The starting design is an antibody Fv set against a hybrid cluster protein-associated redox disulfide domain protein from Phaeobacter. None of these binders has been made or tested, so every structure and outcome is a prediction.

Target: MPPPKLDDPDLPLDILMTTWPETVRVFMDHDMLCVGCMVSPFHSVSEACAEYHLDEEVFRAALADAVELARQNRG

Starting design: VH: QVQLQESGPGLVKPSETLSLTCAVSGHSITSGDLLGWIRQPPGRGLEWIGSILNGRRAKTNPSLKSRATISVDTSKNQFSLKLNSVTAADTAVYYCARLNYPEPYKDYWGQGTLVTVSS VL: DIQLTQSPSFLSASVGDRVTIICRASQGIFISLAWYQQKPGKAPKLLIYAASRLQSGVPSRFSGSGSGTEFTLTISSLQPEDFATYYCQQDLSVPFTFGQGTKVEIK

Folding the sequences together gives this model.
Amino acid sequence: MPPPKLDDPDLPLDILMTTWPETVRVFMDHDMLCVGCMVSPFHSVSEACAEYHLDEEVFRAALADAVELARQNRG
Amino acid sequence: QVQLQESGPGLVKPSETLSLTCAVSGHSITSGDLLGWIRQPPGRGLEWIGSILNGRRAKTNPSLKSRATISVDTSKNQFSLKLNSVTAADTAVYYCARLNYPEPYKDYWGQGTLVTVSS
Amino acid sequence: DIQLTQSPSFLSASVGDRVTIICRASQGIFISLAWYQQKPGKAPKLLIYAASRLQSGVPSRFSGSGSGTEFTLTISSLQPEDFATYYCQQDLSVPFTFGQGTKVEIK
Repeated sequence: MPPPKLDDPDLPLDILMTTWPETVRVFMDHDMLCVGCMVSPFHSVSEACAEYHLDEEVFRAALADAVELARQNRG
Repeated sequence: QVQLQESGPGLVKPSETLSLTCAVSGHSITSGDLLGWIRQPPGRGLEWIGSILNGRRAKTNPSLKSRATISVDTSKNQFSLKLNSVTAADTAVYYCARLNYPEPYKDYWGQGTLVTVSS
Repeated sequence: DIQLTQSPSFLSASVGDRVTIICRASQGIFISLAWYQQKPGKAPKLLIYAASRLQSGVPSRFSGSGSGTEFTLTISSLQPEDFATYYCQQDLSVPFTFGQGTKVEIK
């Protein structure tokens, strides 16, 4: 199976959060129920942003920043 | 007052298909509803069968090896479970459930229906 | 699959007691943990979601805490209507899974 990509428009949120655990804080900082609810396997980042009225590009940048910060801290 | 009610045969023969319908009243099924099926063998714990967020996004428990199909009929305000090739291990109380999301975050369950798989 | 193990499996308590039930996950699940109450012959009822958020209409004597792999349901002062079986459930990943249950009985 190909590895997940953070910017995949169809990536389910449960896979996103388990692949990059550091992204969980980004969702929690926006008070999103994507963490801790049964809907996360059924939503993408785009769908979550639409549900919570967030700018998707800004939100995806925050996810990318969290992943890069975590990568730097491991190195 | 939202209510869910399971219906279907209480007895199914081995190798046949278990078919259940959940009727929803007091609320119209929408694309934001998470609809699910959960079962409980007598005297045992709960097992998630599957859920569907809309007609295109059903997910089912891999332990059922693709035997389970969940569908929604919005015109009848119902959703359904089909479980193929049943065995005695499929004997359980079957519950349908609806999750309201995101606010209020609230579940609604049917009363449950016992399905016995027996010759 | 993520396994959930509850402790204790059975608990005998008196009205007014503080009751604590623990759920442990086989791997980290962040806060993706719900608690259900089930009475005999009835469907489960959601009490707590996202580890600590109280479902509307649930009495405030119920509370949840924890993250990662260890979670706790607490009933601060047990009432007669609280005698039931309690299940934890993870909703991080498919398949969603339940703990084996904790039966709370009157002493």

H: and L: mark the heavy and light chains, each numbered sequentially, and unprefixed residues are the target's. The Fv sits over the loop from L33 to H43. CDR-H1 and CDR-H2 meet F42, CDR-H3 lies along C37 and reaches E51, CDR-L3 covers M38 and P41, and CDR-L1 extends to helical P21 and V24. Each mutant is built on and compared with the reference, the best design so far.

## Mutant 1

H:Y105 touches C37 and hydrogen-bonds to the M38 backbone. What does Y to M at position 105 do?

Predicted binding is about unchanged, and the reference stays. Methionine keeps the C37 contact without the hydrogen bond, while L:A50 gains a backbone bond to G36.

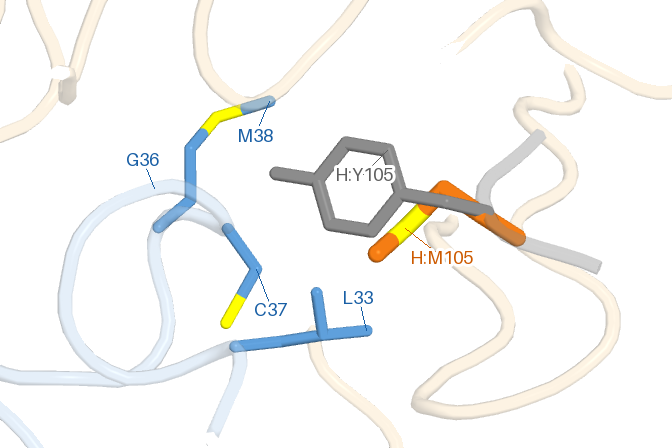
H:Y105 to M near C37 and M38, with the old side chain gray, the new one orange and target residues blue. Only one of the repeated predictions is pictured each time, with dashes for its possible hydrogen bonds; the text counts only contacts that most of the models share.

## Mutant 2

H:G32 has no steady contact, and H:L53 touches F42. What follows from G to K at position 32 with L to Y at position 53?

The predicted effect is positive, making this the reference. H:K32 forms a salt bridge with E51, and H:Y53 spans V39, F42 and H43, hydrogen-bonding to the last. Charge pairing and broader coverage could both contribute.

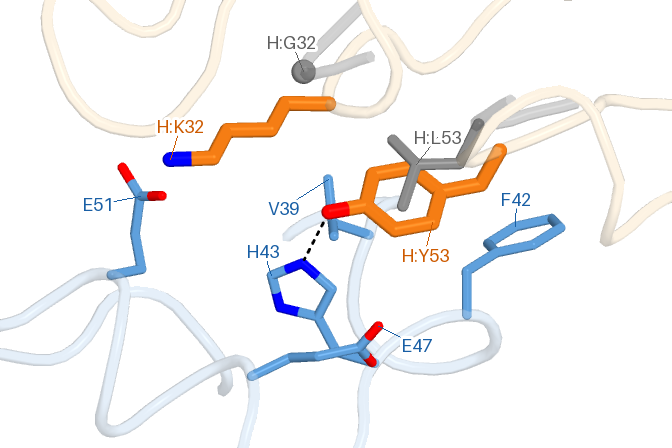
H:G32 to K and H:L53 to Y, with V39, F42, H43 and E51.

## Mutant 3

H:Y105 now touches L33 and C37, still bonding to M38. Does Y to F at position 105 matter?

The modelled interaction holds level, leaving the reference in place. The ring keeps both nonpolar contacts, and the L:L92 backbone bonds to S40. The hydroxyl appears dispensable.

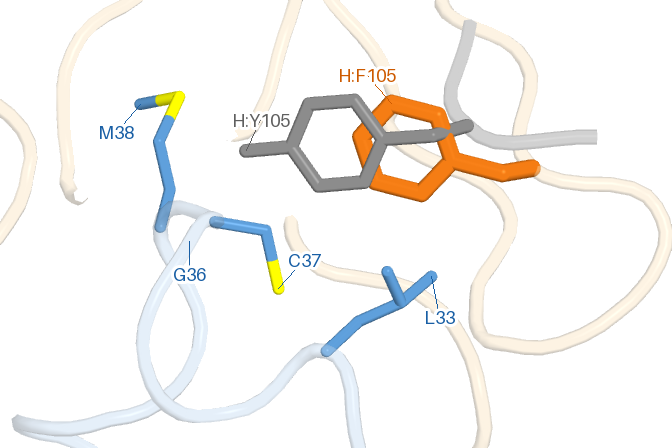
H:Y105 to F beside L33, C37 and M38.

## Mutant 4

H:Y53 covers V39, F42 and H43, and L:S32 bonds to the G36 backbone. How do Y to L at heavy position 53 and S to D at light position 32 fare?

Predicted binding is weaker. L:D32 keeps the bond, but H:L53 reaches only F42. Lost coverage or the cost of burying a carboxylate could be responsible.

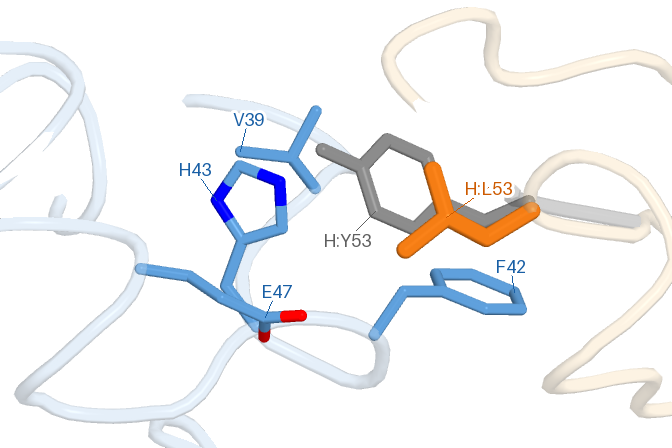
H:Y53 to L near V39, F42 and H43.

## Mutant 5

H:Y101 touches C37, V39 and H43 and bonds to Y52, while L:I31 touches V35. What comes of Y to H at heavy position 101 with I to Q at light position 31?

The result is a predicted loss. H:H101 retains only V39, L:Q31 meets M28 instead of V35, and H:Y105 lets go of C37 and M38. A looser CDR-H3 may explain it.

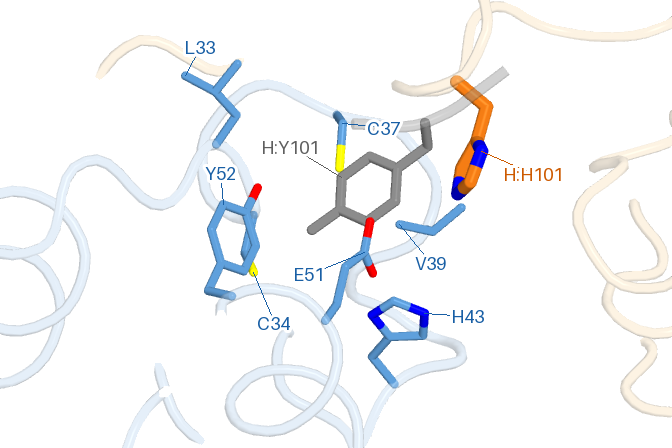
H:Y101 to H among C37, V39, H43 and Y52.

## Mutant 6

H:L34 rests against M38 and F42, and L:L92 against T18. What happens with L to I at heavy position 34 and L to K at light position 92?

The modelled interaction gets weaker. Neither new residue holds a steady contact, and the Fv moves on the target. Either altered branching or a new charge could upset the nonpolar fit.

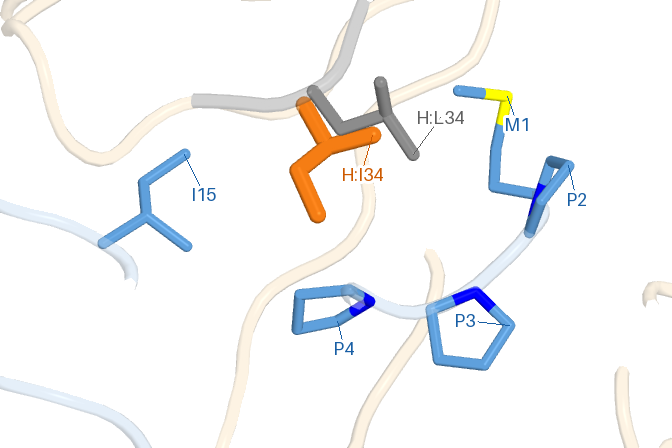
H:L34 to I, with the old binder overlaid on the new pose and M1, P2, P3, P4 and I15 drawn.

## Mutant 7

L:Q89 grazes M38, and L:D91 touches C37 and M38. What is the effect of Q to W at position 89 with D to Y at position 91?

The predicted effect is negative. Both rings reach M38, and L:Y91 bonds to the G36 backbone, but the E51 salt bridge and the H:Y105 hydrogen bond disappear. The added bulk may displace contacts elsewhere.

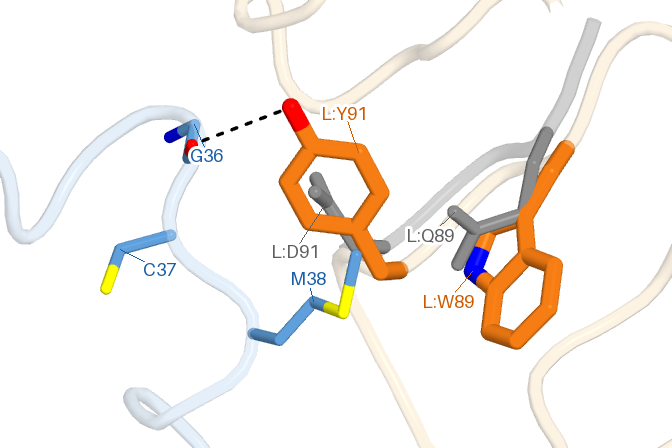
L:Q89 to W and L:D91 to Y around G36, C37 and M38.

## Mutant 8

H:Y101 lies against C37, V39 and H43, bonded to Y52. What does Y to H at position 101 do alone?

Predicted binding is weaker. Histidine finds no steady partner, H:P102 leaves E51, and H:Y105 loses its bond to M38. This mutation suffices for a loss, apparently by unsettling its neighbours too.

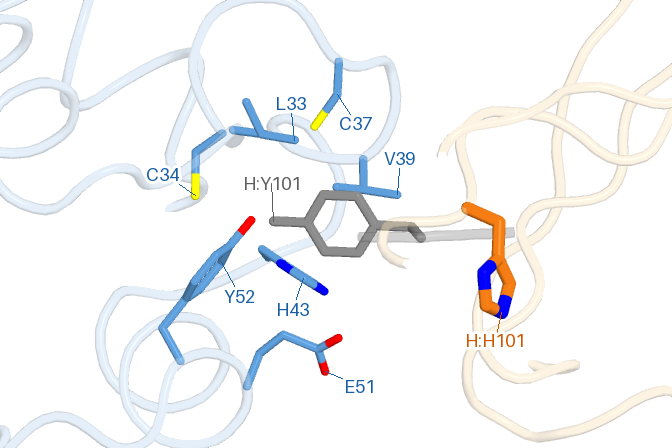
H:Y101 to H with C37, V39, H43, E51 and Y52.

## Mutant 9

H:D107, in CDR-H3, has no steady target contact. How does D to L at position 107 fare?

It brings a predicted gain and becomes the reference. H:L107 and H:L99 both meet M38, and L:F30 adds M17. Replacing a charge with a hydrocarbon probably gives the methionine more suitable surroundings.

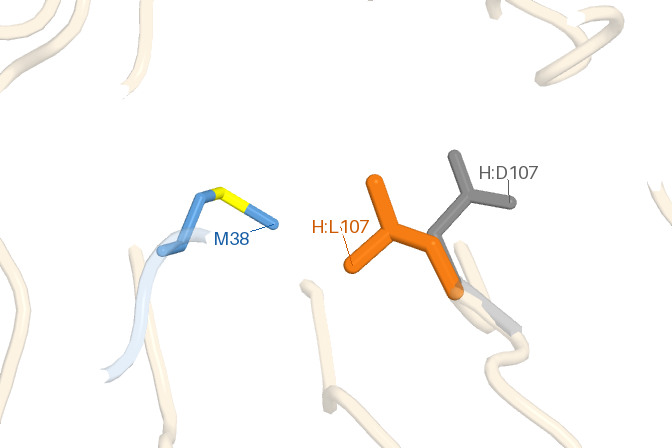
H:D107 to L beside M38.

## Mutant 10

L:Q89 only brushes M38. What about Q to I at position 89?

The modelled interaction gets weaker. Isoleucine also scarcely reaches M38. H:P104 gains L33 and C37, but H:L99 leaves M38 and H:Y101 loses its bond to Y52. The effect looks indirect, and the local contacts do not explain it.

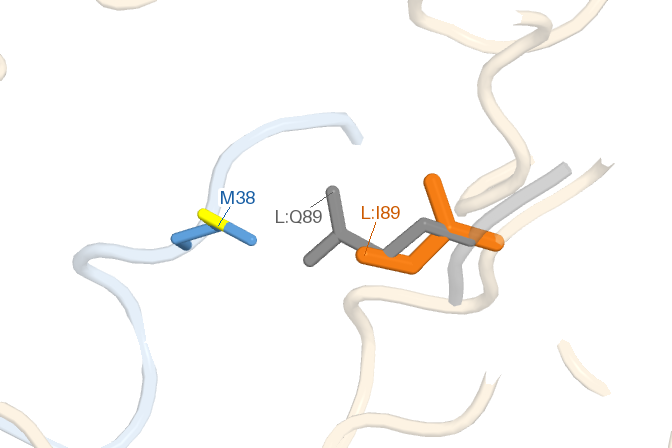
L:Q89 to I near M38.

## Mutant 11

H:Y105 touches L33 and C37 and bonds to M38, while L:D91 touches C37 and M38. What results from Y to L at heavy position 105 with D to S at light position 91?

Predicted binding is stronger, and the mutant takes over as reference. Both residues keep their packing partners, and although the M38 bond goes, the L:L92 backbone bonds to S40. Smaller, uncharged side chains may settle more easily against the loop, but neither mutation is isolated.

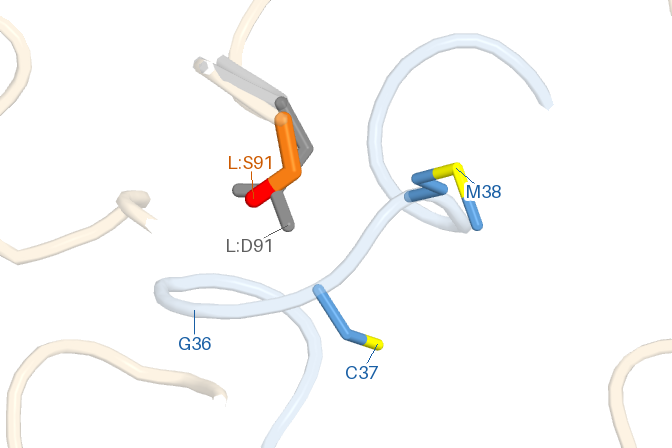
L:D91 to S alongside G36, C37 and M38.

## Mutant 12

H:K32 pairs with E51, and L:S91 touches C37 and M38. What do K to D at heavy position 32 and S to D at light position 91 do?

They give a large predicted loss. L:D91 keeps the same contacts, whereas H:D32 puts a negative charge beside E51. Turning attraction into repulsion is the likeliest cause, though the aspartate at L:91 may contribute.

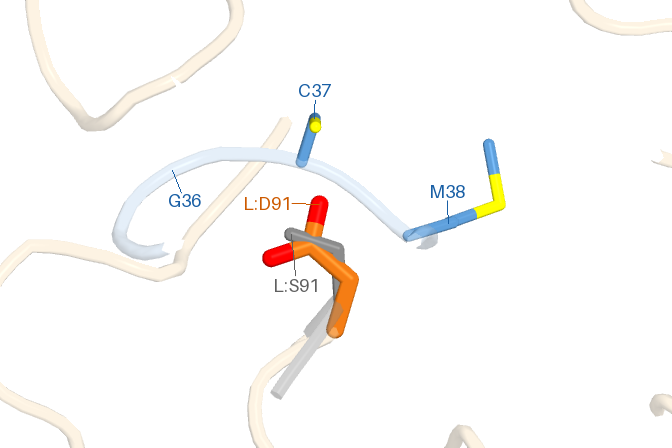
L:S91 to D next to C37 and M38.

## Mutant 13

H:Y53 touches F42 and bonds to H43, and H:L107 touches M38. What changes with Y to F at position 53 and L to M at position 107?

The predicted effect is about neutral, so the reference stands. H:F53 still covers F42 and H43, H:M107 only skims M38, and L:S91 gains a bond to G36. The ring at H:53 seems more important than its hydroxyl.

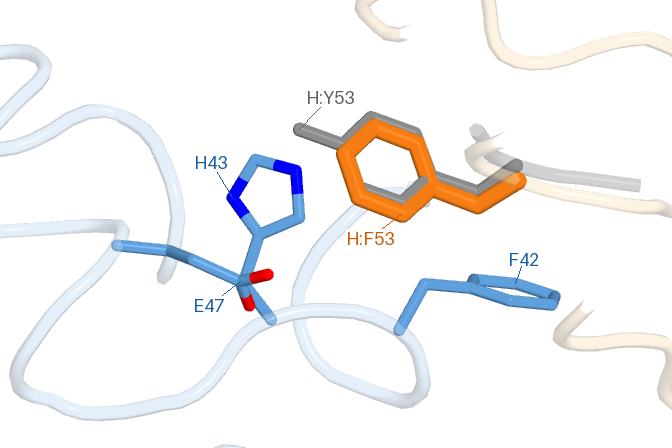
H:Y53 to F against F42 and H43.

## Mutant 14

L:S32 now bonds to the V35 backbone, and L:S93 grazes D14 and P41. What follows from S to F at position 32 with S to T at position 93?

The modelled interaction gets stronger, giving a new reference. L:F32 lies against M17, M28, V35 and G36, a nonpolar patch suited to a ring, while L:T93 hydrogen-bonds to D14. H:L105 and L:Y49 also gain C34. Both mutations could share the credit.

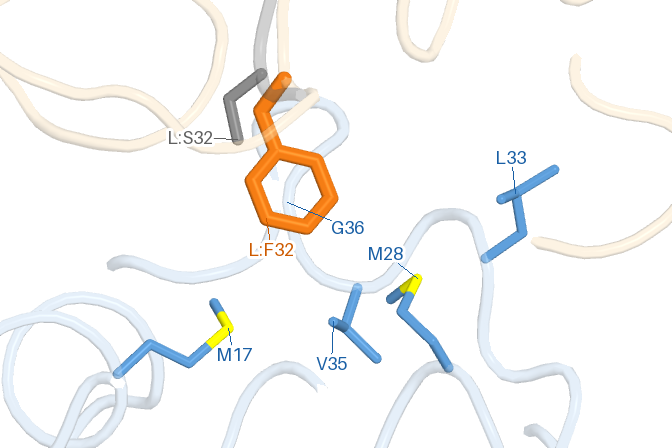
L:S32 to F among M17, M28, V35 and G36.

## Mutant 15

The L:L92 backbone bonds to S40, and L:F96 touches M38 and P41. How do L to K at position 92 and F to Y at position 96 fare?

Predicted binding is much weaker. L:K92 merely brushes D14 and T18, while L:Y96 bonds to the M38 backbone but leaves P41. The Fv is repositioned, as in mutant 6. That shared lysine is suspect, although it never appears alone.

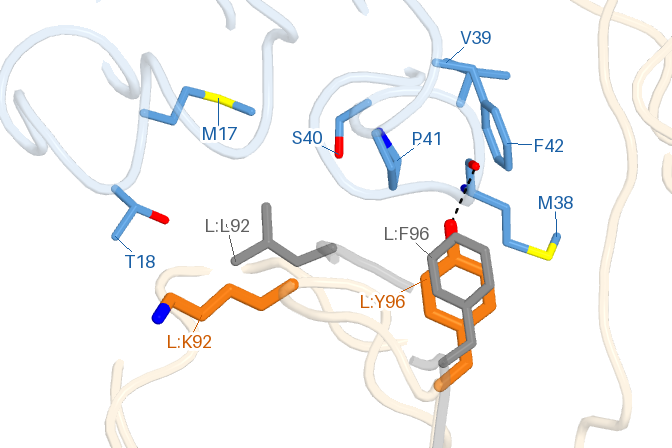
L:L92 to K and L:F96 to Y with T18, M38, S40 and P41.

## Mutant 16

H:Y101 touches C34, V39, H43, E51 and Y52, while L:S91 touches C37 and M38 and bonds to G36. What comes of Y to N at heavy position 101 with S to D at light position 91?

Predicted binding hardly moves, and the reference is kept. H:N101 only grazes E51, H:E103 meets Y52, and L:D91 bonds to the C37 backbone. The contacts do not explain why asparagine is tolerated here when histidine earlier was not. The tolerated aspartate points further toward H:D32 as the main problem in mutant 12.

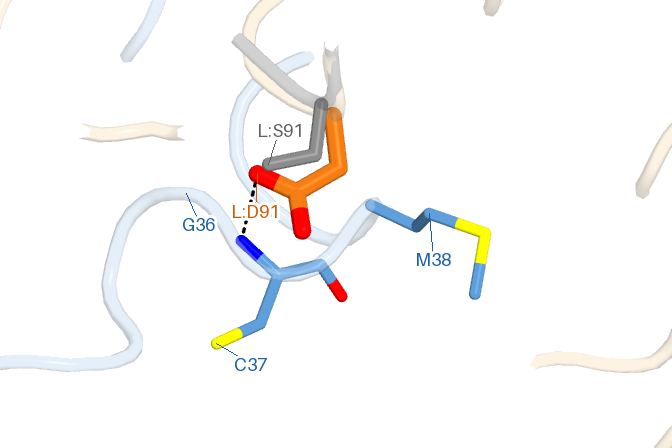
L:S91 to D by G36, C37 and M38.

## Mutant 17

L:F30 covers M17, P21 and V24, and L:F96 covers M38 and P41. What happens with F to I at position 30 and F to S at position 96?

The predicted effect is strongly negative. The complex cannot be placed reliably, so no new contacts can be described. Removing both rings probably strips away nonpolar anchoring, though their shares are unknown.

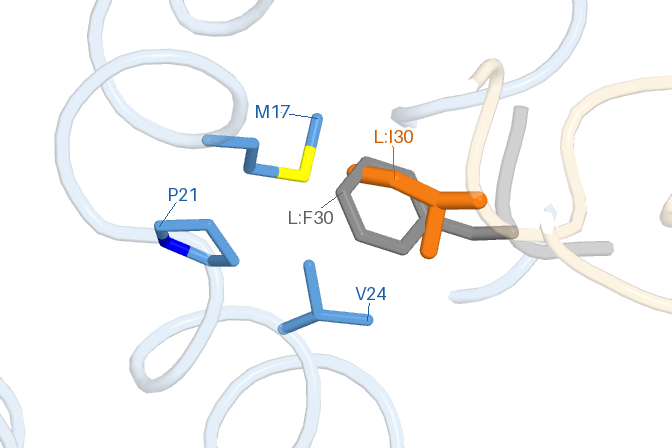
L:F30 to I with M17, P21 and V24.

## What the target wants

The best design is mutant 14, which carries H:K32, H:Y53, H:L105, H:L107, L:F32, L:S91 and L:T93. Its predicted binding is much stronger than the starting design's, with moderate confidence in the interface.

Final design: VH: QVQLQESGPGLVKPSETLSLTCAVSGHSITSKDLLGWIRQPPGRGLEWIGSIYNGRRAKTNPSLKSRATISVDTSKNQFSLKLNSVTAADTAVYYCARLNYPEPLKLYWGQGTLVTVSS VL: DIQLTQSPSFLSASVGDRVTIICRASQGIFIFLAWYQQKPGKAPKLLIYAASRLQSGVPSRFSGSGSGTEFTLTISSLQPEDFATYYCQQSLTVPFTFGQGTKVEIK

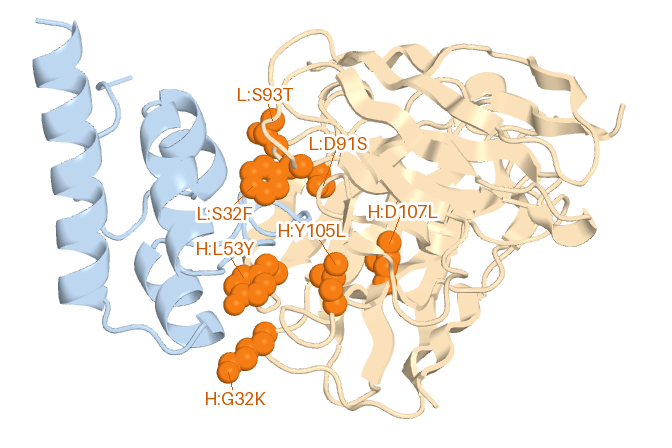
The final complex, with the target pale blue, the binder pale orange and side chains that differ from the start as orange spheres.

The predictions favor nonpolar cover for the loop from C34 to F42, using leucine at H:34 and H:105, phenylalanine at L:96 and a ring at H:53 over F42 and H43. They prefer leucine to aspartate at H:107, even though its M38 contact is not steady in the final model. Rings at L:30 and L:32 suit the patch formed by M17, P21, V24, M28 and V35.

At the acidic edges, the favored design pairs H:K32 with E51, H:R57 with E47 and L:T93 with D14. A small residue at L:91 lies close to the loop's backbone, and tyrosine at H:101 makes broad contact without appearing indispensable.

The predictions argue against histidine at H:101 and isoleucine at L:89. On evidence from paired mutations, they also disfavor a negative charge facing E51, lysine at L:92, bulky rings together at L:89 and L:91, and removing both L:F30 and L:F96.